# Shaping an antibody against chorismate mutase

Our target was a chorismate mutase from Alphaproteobacteria, an enzyme of aromatic amino acid synthesis. The site was mostly helical, with acidic and basic side chains among small hydrophobic patches.

Here is the target: MTECRDLAEVRRNIDRLDEAIVGLLAERAGFVSQAARFKDEEQAVVVPERIEAIISRVRHLATDRGCDADLMEALYRGMIDAFIAYERGVWRAAHPKR

And here is the starting antibody Fv: VH: EVQLVESGGGLVQPGGSLRLSCATSGFTFSGYDMSWVRQPPGKALEWLGFIRIKLKGGTTEYSASVKGRFSISRDNSQSILYLQMNTLRAEDSATYYCARNYNTLKAFDYWGQGTSVTVSS VL: DIVMTQSPSSLAVSAGEKVTMSCKSSQSLFKKSKNANLLAWYQQKPGQSPKLLIYWADLRYSGVPDRFTGSGSGTDFTLTINGVQAEDLAVYYCKQSLSGTTFGGGTKLELK

Predicted starting complex, target first:
């Protein structure tokens, strides 16, 4: 972990990381959009068992990196909620009959 | 397997106090907001309030019917949810349920079996 | 505060029939950030605790038979049971979760 000398240096490191994070989230959004094509029913957009599997895995990943697993879970649940709303919109656009 | 088990119900006089417990297992308790819901005999369900996870500040909200008299707390190390009921009235007689808030669904996905509280002279 | 009104208060039908029950809210339950109406339906069989049936107005919870269908949006919502079975004898509650949490008064389903 880089030891920063002041708040300005902290913010520059966060800004650098945000660029990388947005790139990864945009890629993830692309795959979430593709997932909608494989789902015959809107019901399939929300899969609690899959959500809990993702959360379990990211908690282990956080622990392995010395990161607070509760923090990582909270972030991922918010992200998953946003992606579900997004995927539901994509699915409905592809299935306009109802 | 997710389980929620309420206890601590019983007979209590008006003006008295009672503490209910909800023992949980089969899930990471500290990661879920938790609610209390009651049901008077033969009547509808009534949401009483909830407590947020520690990461969200551990804050509580209450329905108007119990605000100021009831308080919700949690012990994440023991995975137990509590309802402290003070200044009890006859209209507080009900079956009391704890319920898990599944925030993605904005719904209660698991419920306990309930514990009975009777407030009577 | 959001008021939830269910109708009818009770109804009786024969096994195999279609049942429809209504839930109305005093204001729209649509939440743009979730792209969903924040209304759930619960089933409570005699002597049991409630069980989640429907969330977001029209999505079935895991393990709920497909004879249960939720519909509606905004302020008007419907639960339909297509081909009622004996085990469906229960009280059905709707619940809003947009602003706090409020249950409706319930609809009791009886079999003739």

Every structure was computed, and every verdict on binding came from a prediction of the interface, with nothing measured.

I'll call antibody residues heavy or light, numbered sequentially along each chain; the others belong to the target. Each design was made from, and compared with, the best so far, which I'll call the reference.

## The light loops and the heavy-chain tyrosines

We looked first at heavy G58E with light N35L, and the predicted call was enhanced binding. Light N35 had rested on target A85, with a backbone hydrogen bond to R88. The leucine kept that bond, added another to R92 and packed against R88, plausibly suiting the arginine's hydrocarbon stem. Heavy position 58 made no lasting contact before or after, but neither change was tested alone. Both went forward.

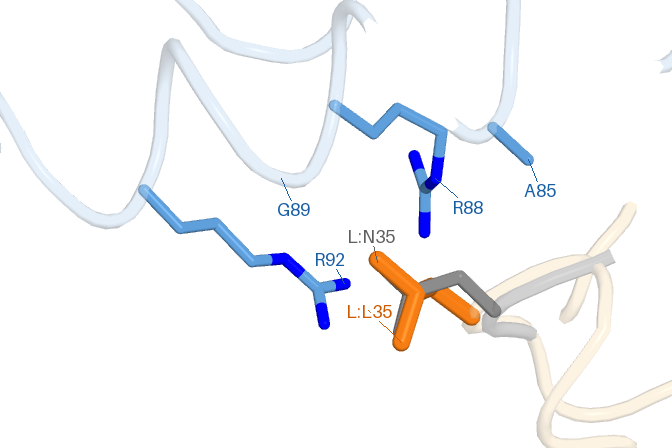
Light N35L is shown with the old side chain gray, the new one orange, and target A85, R88, G89 and R92 blue. Each close-up shows one of several predicted models, with close polar atoms joined by dashes; some don't hold up in repeat predictions, and the text doesn't count them.

With heavy Y102F and light L35M, affinity was estimated to be lower than the reference's. Heavy Y102 had packed against target E52 and hydrogen-bonded to it, and phenylalanine lacks the hydroxyl for that bond. But the model found no reliable pose, so either change could have been responsible.

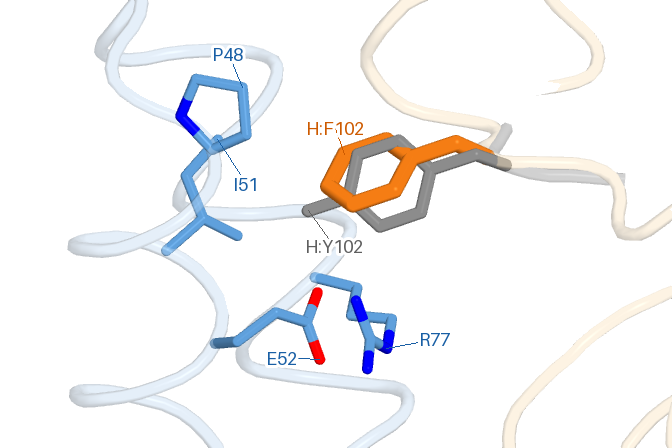
Heavy Y102F appears with target P48, I51, E52 and R77.

Light L59N likely favored complex formation, and it gave us a new reference. In CDR-L2, leucine and asparagine both lay against target Q43. Elsewhere, heavy L55 lost its packing on L71, and light R60 its backbone hydrogen bond to Q43. An amide may suit a neighboring glutamine, but the contacts didn't explain the gain.

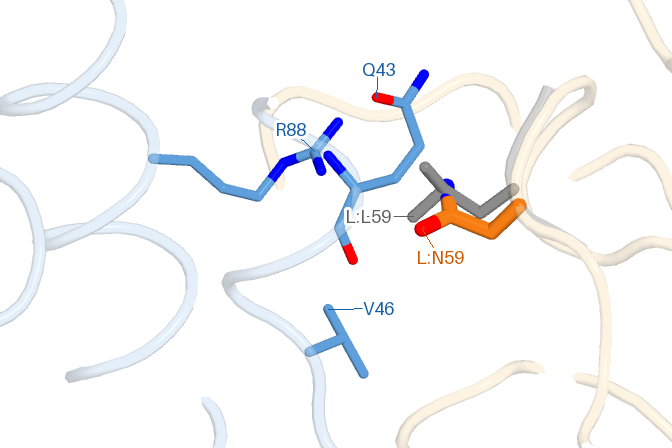
Light L59N is drawn with target Q43, V46 and R88.

## Around the first heavy loop

In simulations of the complex, the heavy Y32I design was predicted to bind less favorably than the reference. The tyrosine had hydrogen-bonded to target E52 and R77, whereas the shorter, nonpolar isoleucine only grazed R77. New packing between heavy T28 and target R59 apparently didn't make up the loss.

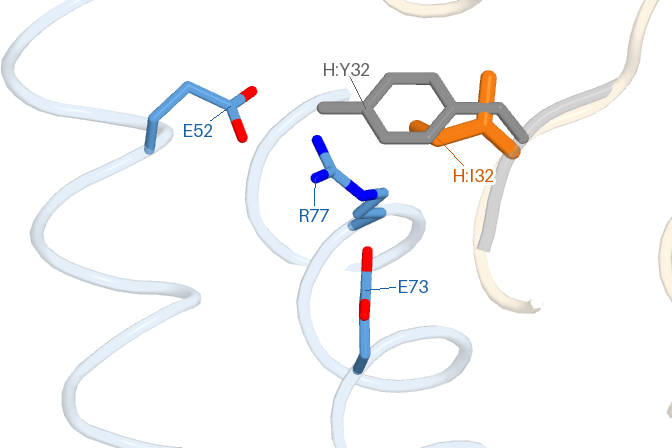
Here is heavy Y32I with target E52, E73 and R77.

With heavy G31M and light F30Y on the binder, predicted binding went up. The glycine had scarcely reached target E73 and R77, while methionine lay across D70, E73 and A74, perhaps filling empty space with its flexible chain. Light position 30 went from no stable contact to brushing R92, and heavy S30 lost a hydrogen bond to D70. The two changes shared the credit and entered the reference together.

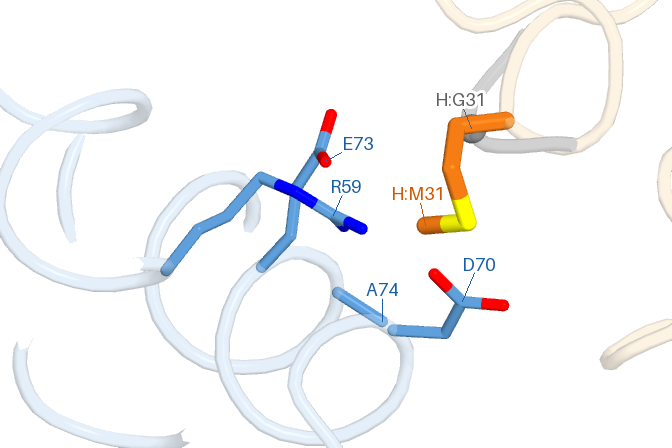
Heavy G31M is shown with target R59, D70, E73 and A74.

We looked at heavy M31I with light N59L, and the prediction was sharply reduced binding. No dependable pose emerged to show what became of the packing on target D70, E73, A74 and Q43. Branched isoleucine may have fitted less well than methionine, but the light-chain change also undid an earlier gain.

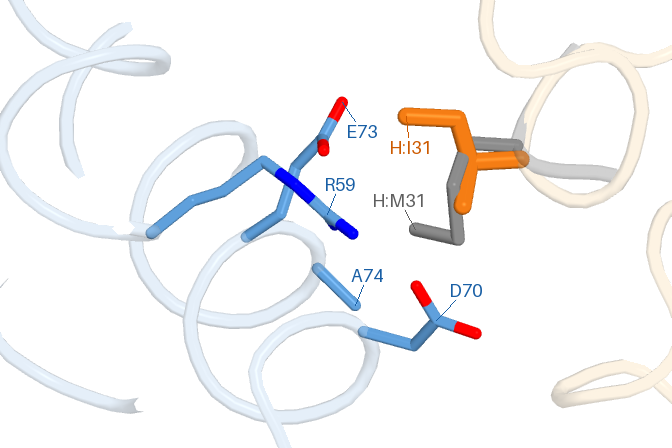
Heavy M31I appears beside target R59, D70, E73 and A74.

The heavy Y32L design's affinity was estimated to be close to that of the reference, which we kept. By now the tyrosine only skimmed target E52 and R77, and leucine made no persistent contact. With the earlier hydrogen bonds already gone, there may have been little direct contact to lose.

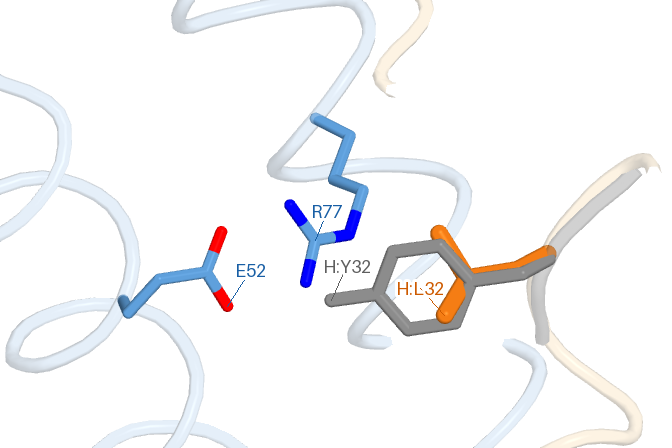
Heavy Y32L is drawn with target E52 and R77.

## The acidic patch at E52 and the surface around R88

Heavy Y102W with heavy T104L likely disfavored complex formation, and strongly. In the reference, these CDR-H3 residues packed against and hydrogen-bonded to target E52 and D81, respectively. The new design couldn't be placed with confidence. Both changes added bulk and took a hydroxyl away from a carboxylate, a plausible cost that I can't divide between them.

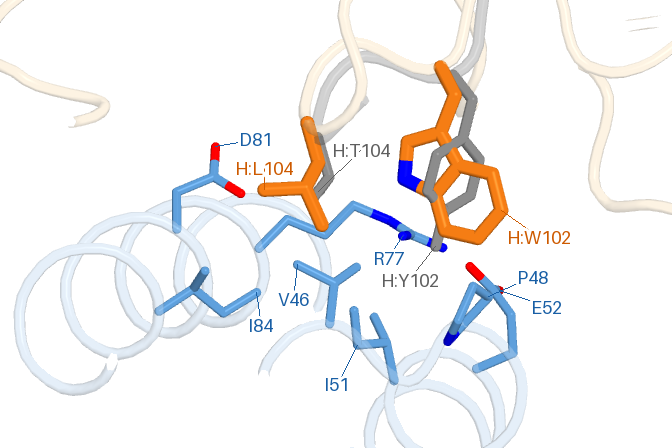
Heavy Y102W and T104L appear among target residues including P48, E52, D81 and I84.

In simulations, heavy Y32H with light N59D was computed to bind less favorably than the reference. The histidine kept only a faint contact with target R77. The aspartate still packed on Q43 and added a salt bridge to R88. So an attractive new charge pair didn't guarantee a better design, though the contacts left the cause unclear.

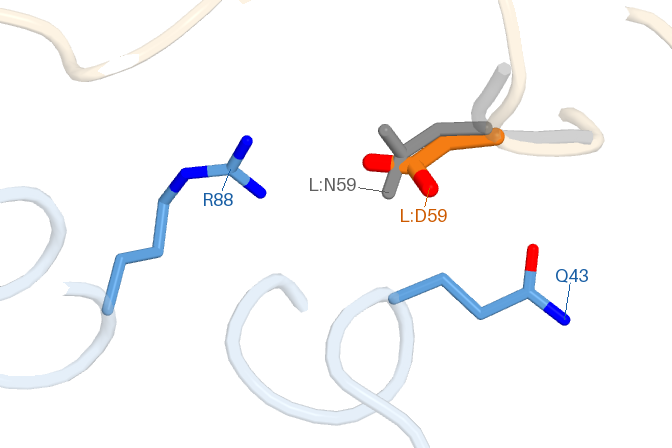
Here is light N59D with target Q43 and R88.

With light W56R and light R60D, predicted binding fell a long way. The tryptophan had covered target V46, I84 and R88. Arginine kept only the V46 packing and put a positive charge near R88, which suggests repulsion. Light position 60 also lost its glancing contact with Q43 and may have contributed.

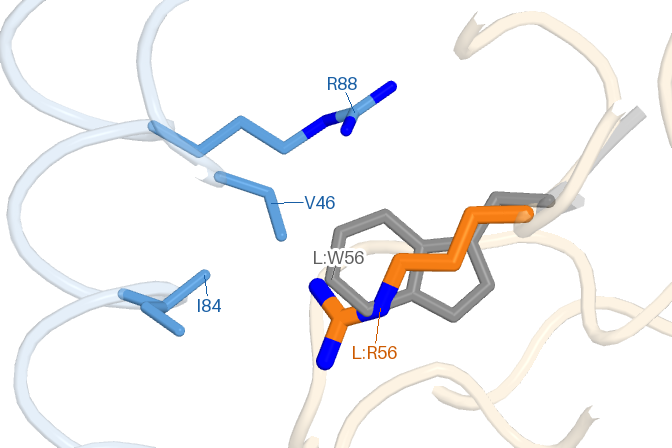
Light W56R is shown with target V46, I84 and R88.

We looked at light L35W with light S62N, and the predicted call was essentially unchanged binding. The tryptophan kept the backbone hydrogen bonds and spread beyond target R88 onto A85, G89 and R92. The asparagine preserved serine's hydrogen bond to E49 and added packing there. Notice that more contact brought no evident benefit, so neither change was kept.

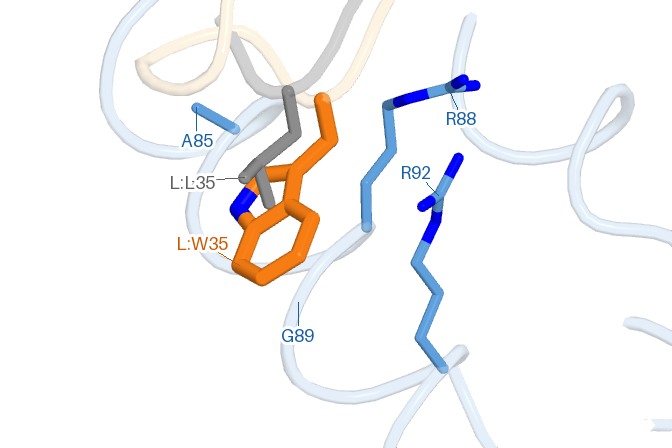
Light L35W appears with target A85, R88, G89 and R92.

The heavy Y102R design's affinity was estimated to be far below the reference's. You might have expected a salt bridge with target E52, but no trustworthy pose was found. Since this change came alone, I'd infer that opposite charge couldn't replace the way tyrosine's ring and hydroxyl fitted against E52.

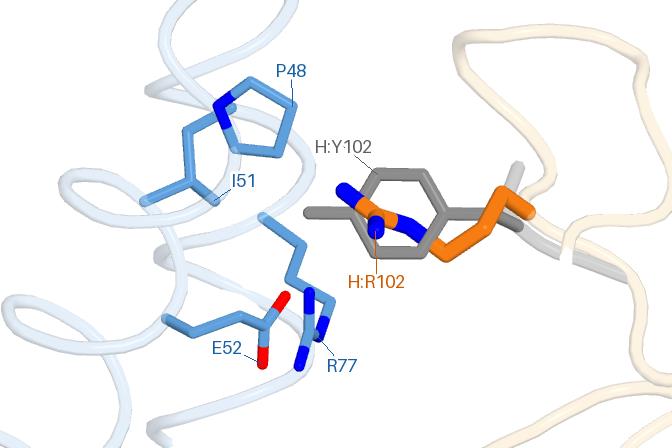
Heavy Y102R is laid onto the earlier design's pose, with target P48, I51, E52 and R77.

Heavy Y102E with light L35N likely disfavored complex formation by a wide margin. Again the pose was unresolved. Glutamate would have put a negative charge where tyrosine had bonded to target E52, while asparagine removed the leucine that packed on R88. Either could have hurt.

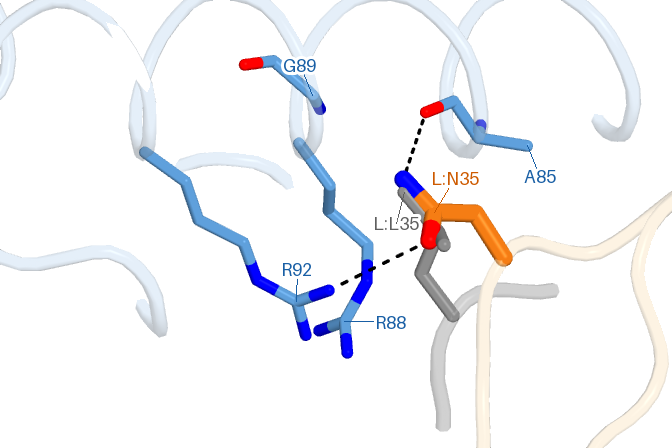
Light L35N is drawn beside target A85, R88, G89 and R92.

## The loops facing the helix from D70 to R88

In the modelled complex, the heavy Y32Q design was predicted to bind less favorably than the reference. Glutamine still brushed target R77 but lost tyrosine's marginal contact with E52. Remember that leucine had given up both at no apparent cost, so these contacts didn't account for the drop.

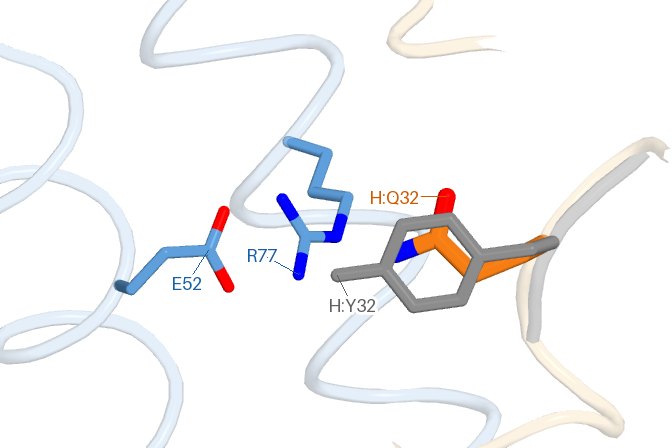
Here is heavy Y32Q with target E52 and R77.

With light S33I and light R60H, predicted binding stayed about flat, and the reference stood. Isoleucine, like serine, hardly reached target A85, and histidine gave up arginine's faint touch on Q43. Neither side chain seemed to carry much of the interface.

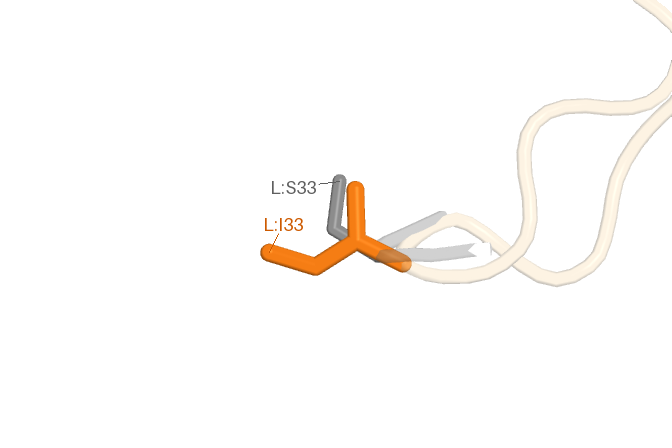
Light S33I is shown with no target residue close enough to draw.

We looked at heavy M31H, and the predicted call was greatly reduced binding. Histidine both packed against and hydrogen-bonded to target R59, D70 and E73, but lost methionine's contact with A74. Perhaps burying a rigid polar ring among charged groups cost more than those bonds returned; the contacts alone wouldn't have warned us.

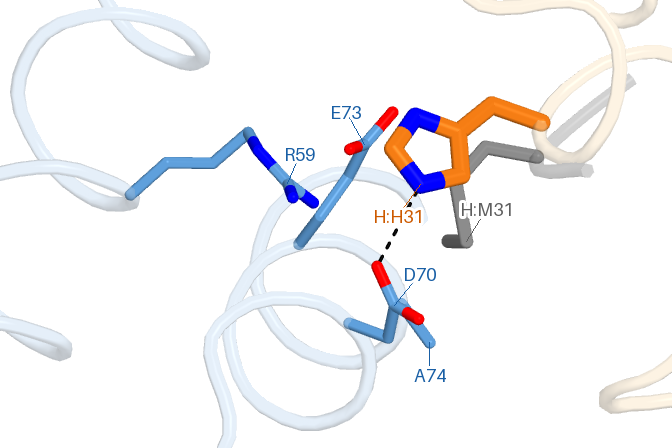
Heavy M31H appears with target R59, D70, E73 and A74.

For heavy Y102F with light S33T, estimated affinity was lower than the reference's. Phenylalanine packed on target P48 and E52, but the hydrogen bond to E52 was gone. Threonine merely grazed A85, as serine had. That pointed toward the missing hydroxyl, although heavy Y102F was never tested alone.

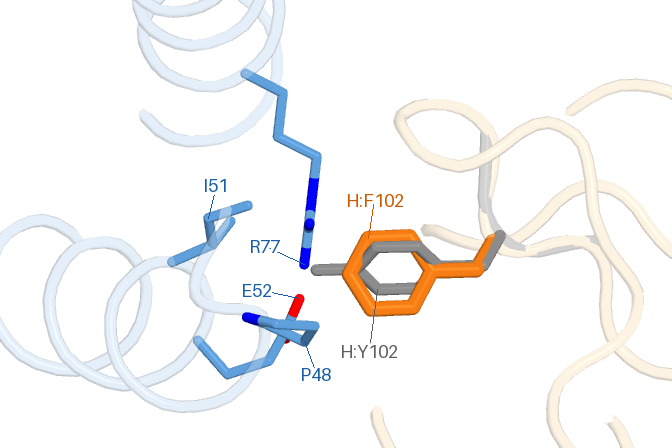
Heavy Y102F is drawn beside target P48, I51, E52 and R77.

Heavy S30H with light W56D likely favored complex formation, and both were kept. Where serine had only just reached target D70, histidine packed against it and formed a hydrogen bond. The aspartate traded tryptophan's packing on V46, I84 and R88 for a salt bridge to R88, complementing the charge that arginine had seemed to repel. A backbone hydrogen bond to R88 also passed from light L35 to light K34. Either change, or both, could have supplied the gain.

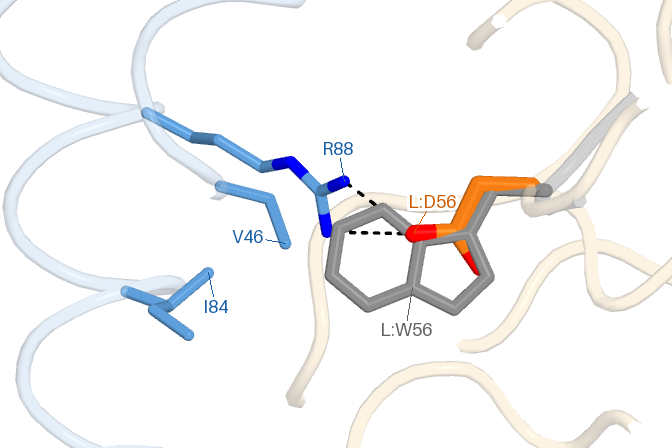
Light W56D is shown with target V46, I84 and R88.

## The interface as a whole

That design was the best overall, carrying heavy S30H, G31M and G58E with light F30Y, N35L, W56D and L59N. It was predicted to bind far better than the start, with moderate confidence in the modelled interface.

Here is its sequence: VH: EVQLVESGGGLVQPGGSLRLSCATSGFTFHMYDMSWVRQPPGKALEWLGFIRIKLKGETTEYSASVKGRFSISRDNSQSILYLQMNTLRAEDSATYYCARNYNTLKAFDYWGQGTSVTVSS VL: DIVMTQSPSSLAVSAGEKVTMSCKSSQSLYKKSKLANLLAWYQQKPGQSPKLLIYDADNRYSGVPDRFTGSGSGTDFTLTINGVQAEDLAVYYCKQSLSGTTFGGGTKLELK

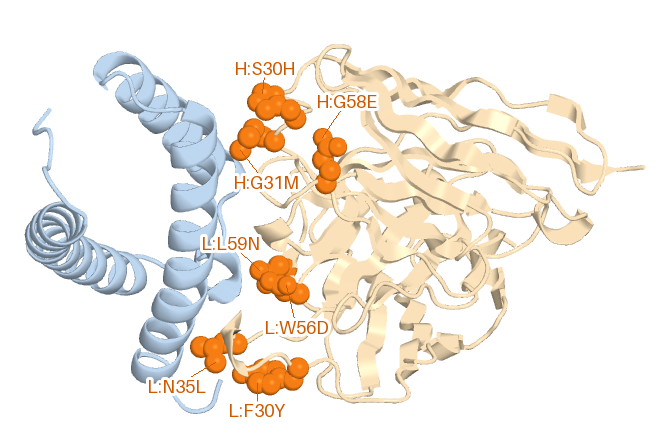
The whole final complex shows the target in pale blue, the binder in pale orange, and side chains that differ from the start as orange spheres.

So what did this target want? In CDR-H3, the predictions favored hydroxyls facing its acids: heavy Y102 at E52 and, less thoroughly tested, heavy T104 at D81. Near D70 and E73, they favored flexible, nonpolar heavy M31 beside a hydrogen-bonding heavy H30. Around R88, they favored light L35 for packing and light D56 for opposite charge, with light N59 nearby on Q43. Of the gains, only light L59N was isolated, so the other additions were supported as pairs.

The predictions argued against replacing heavy Y102, since every design that did so fared worse. They also disfavored histidine at heavy 31, isoleucine or glutamine at heavy 32, and probably a positive charge at light 56, facing R88. And they gave no reason to collect contacts for their own sake: a side chain's shape and chemistry appeared to matter more than how much of the target it touched.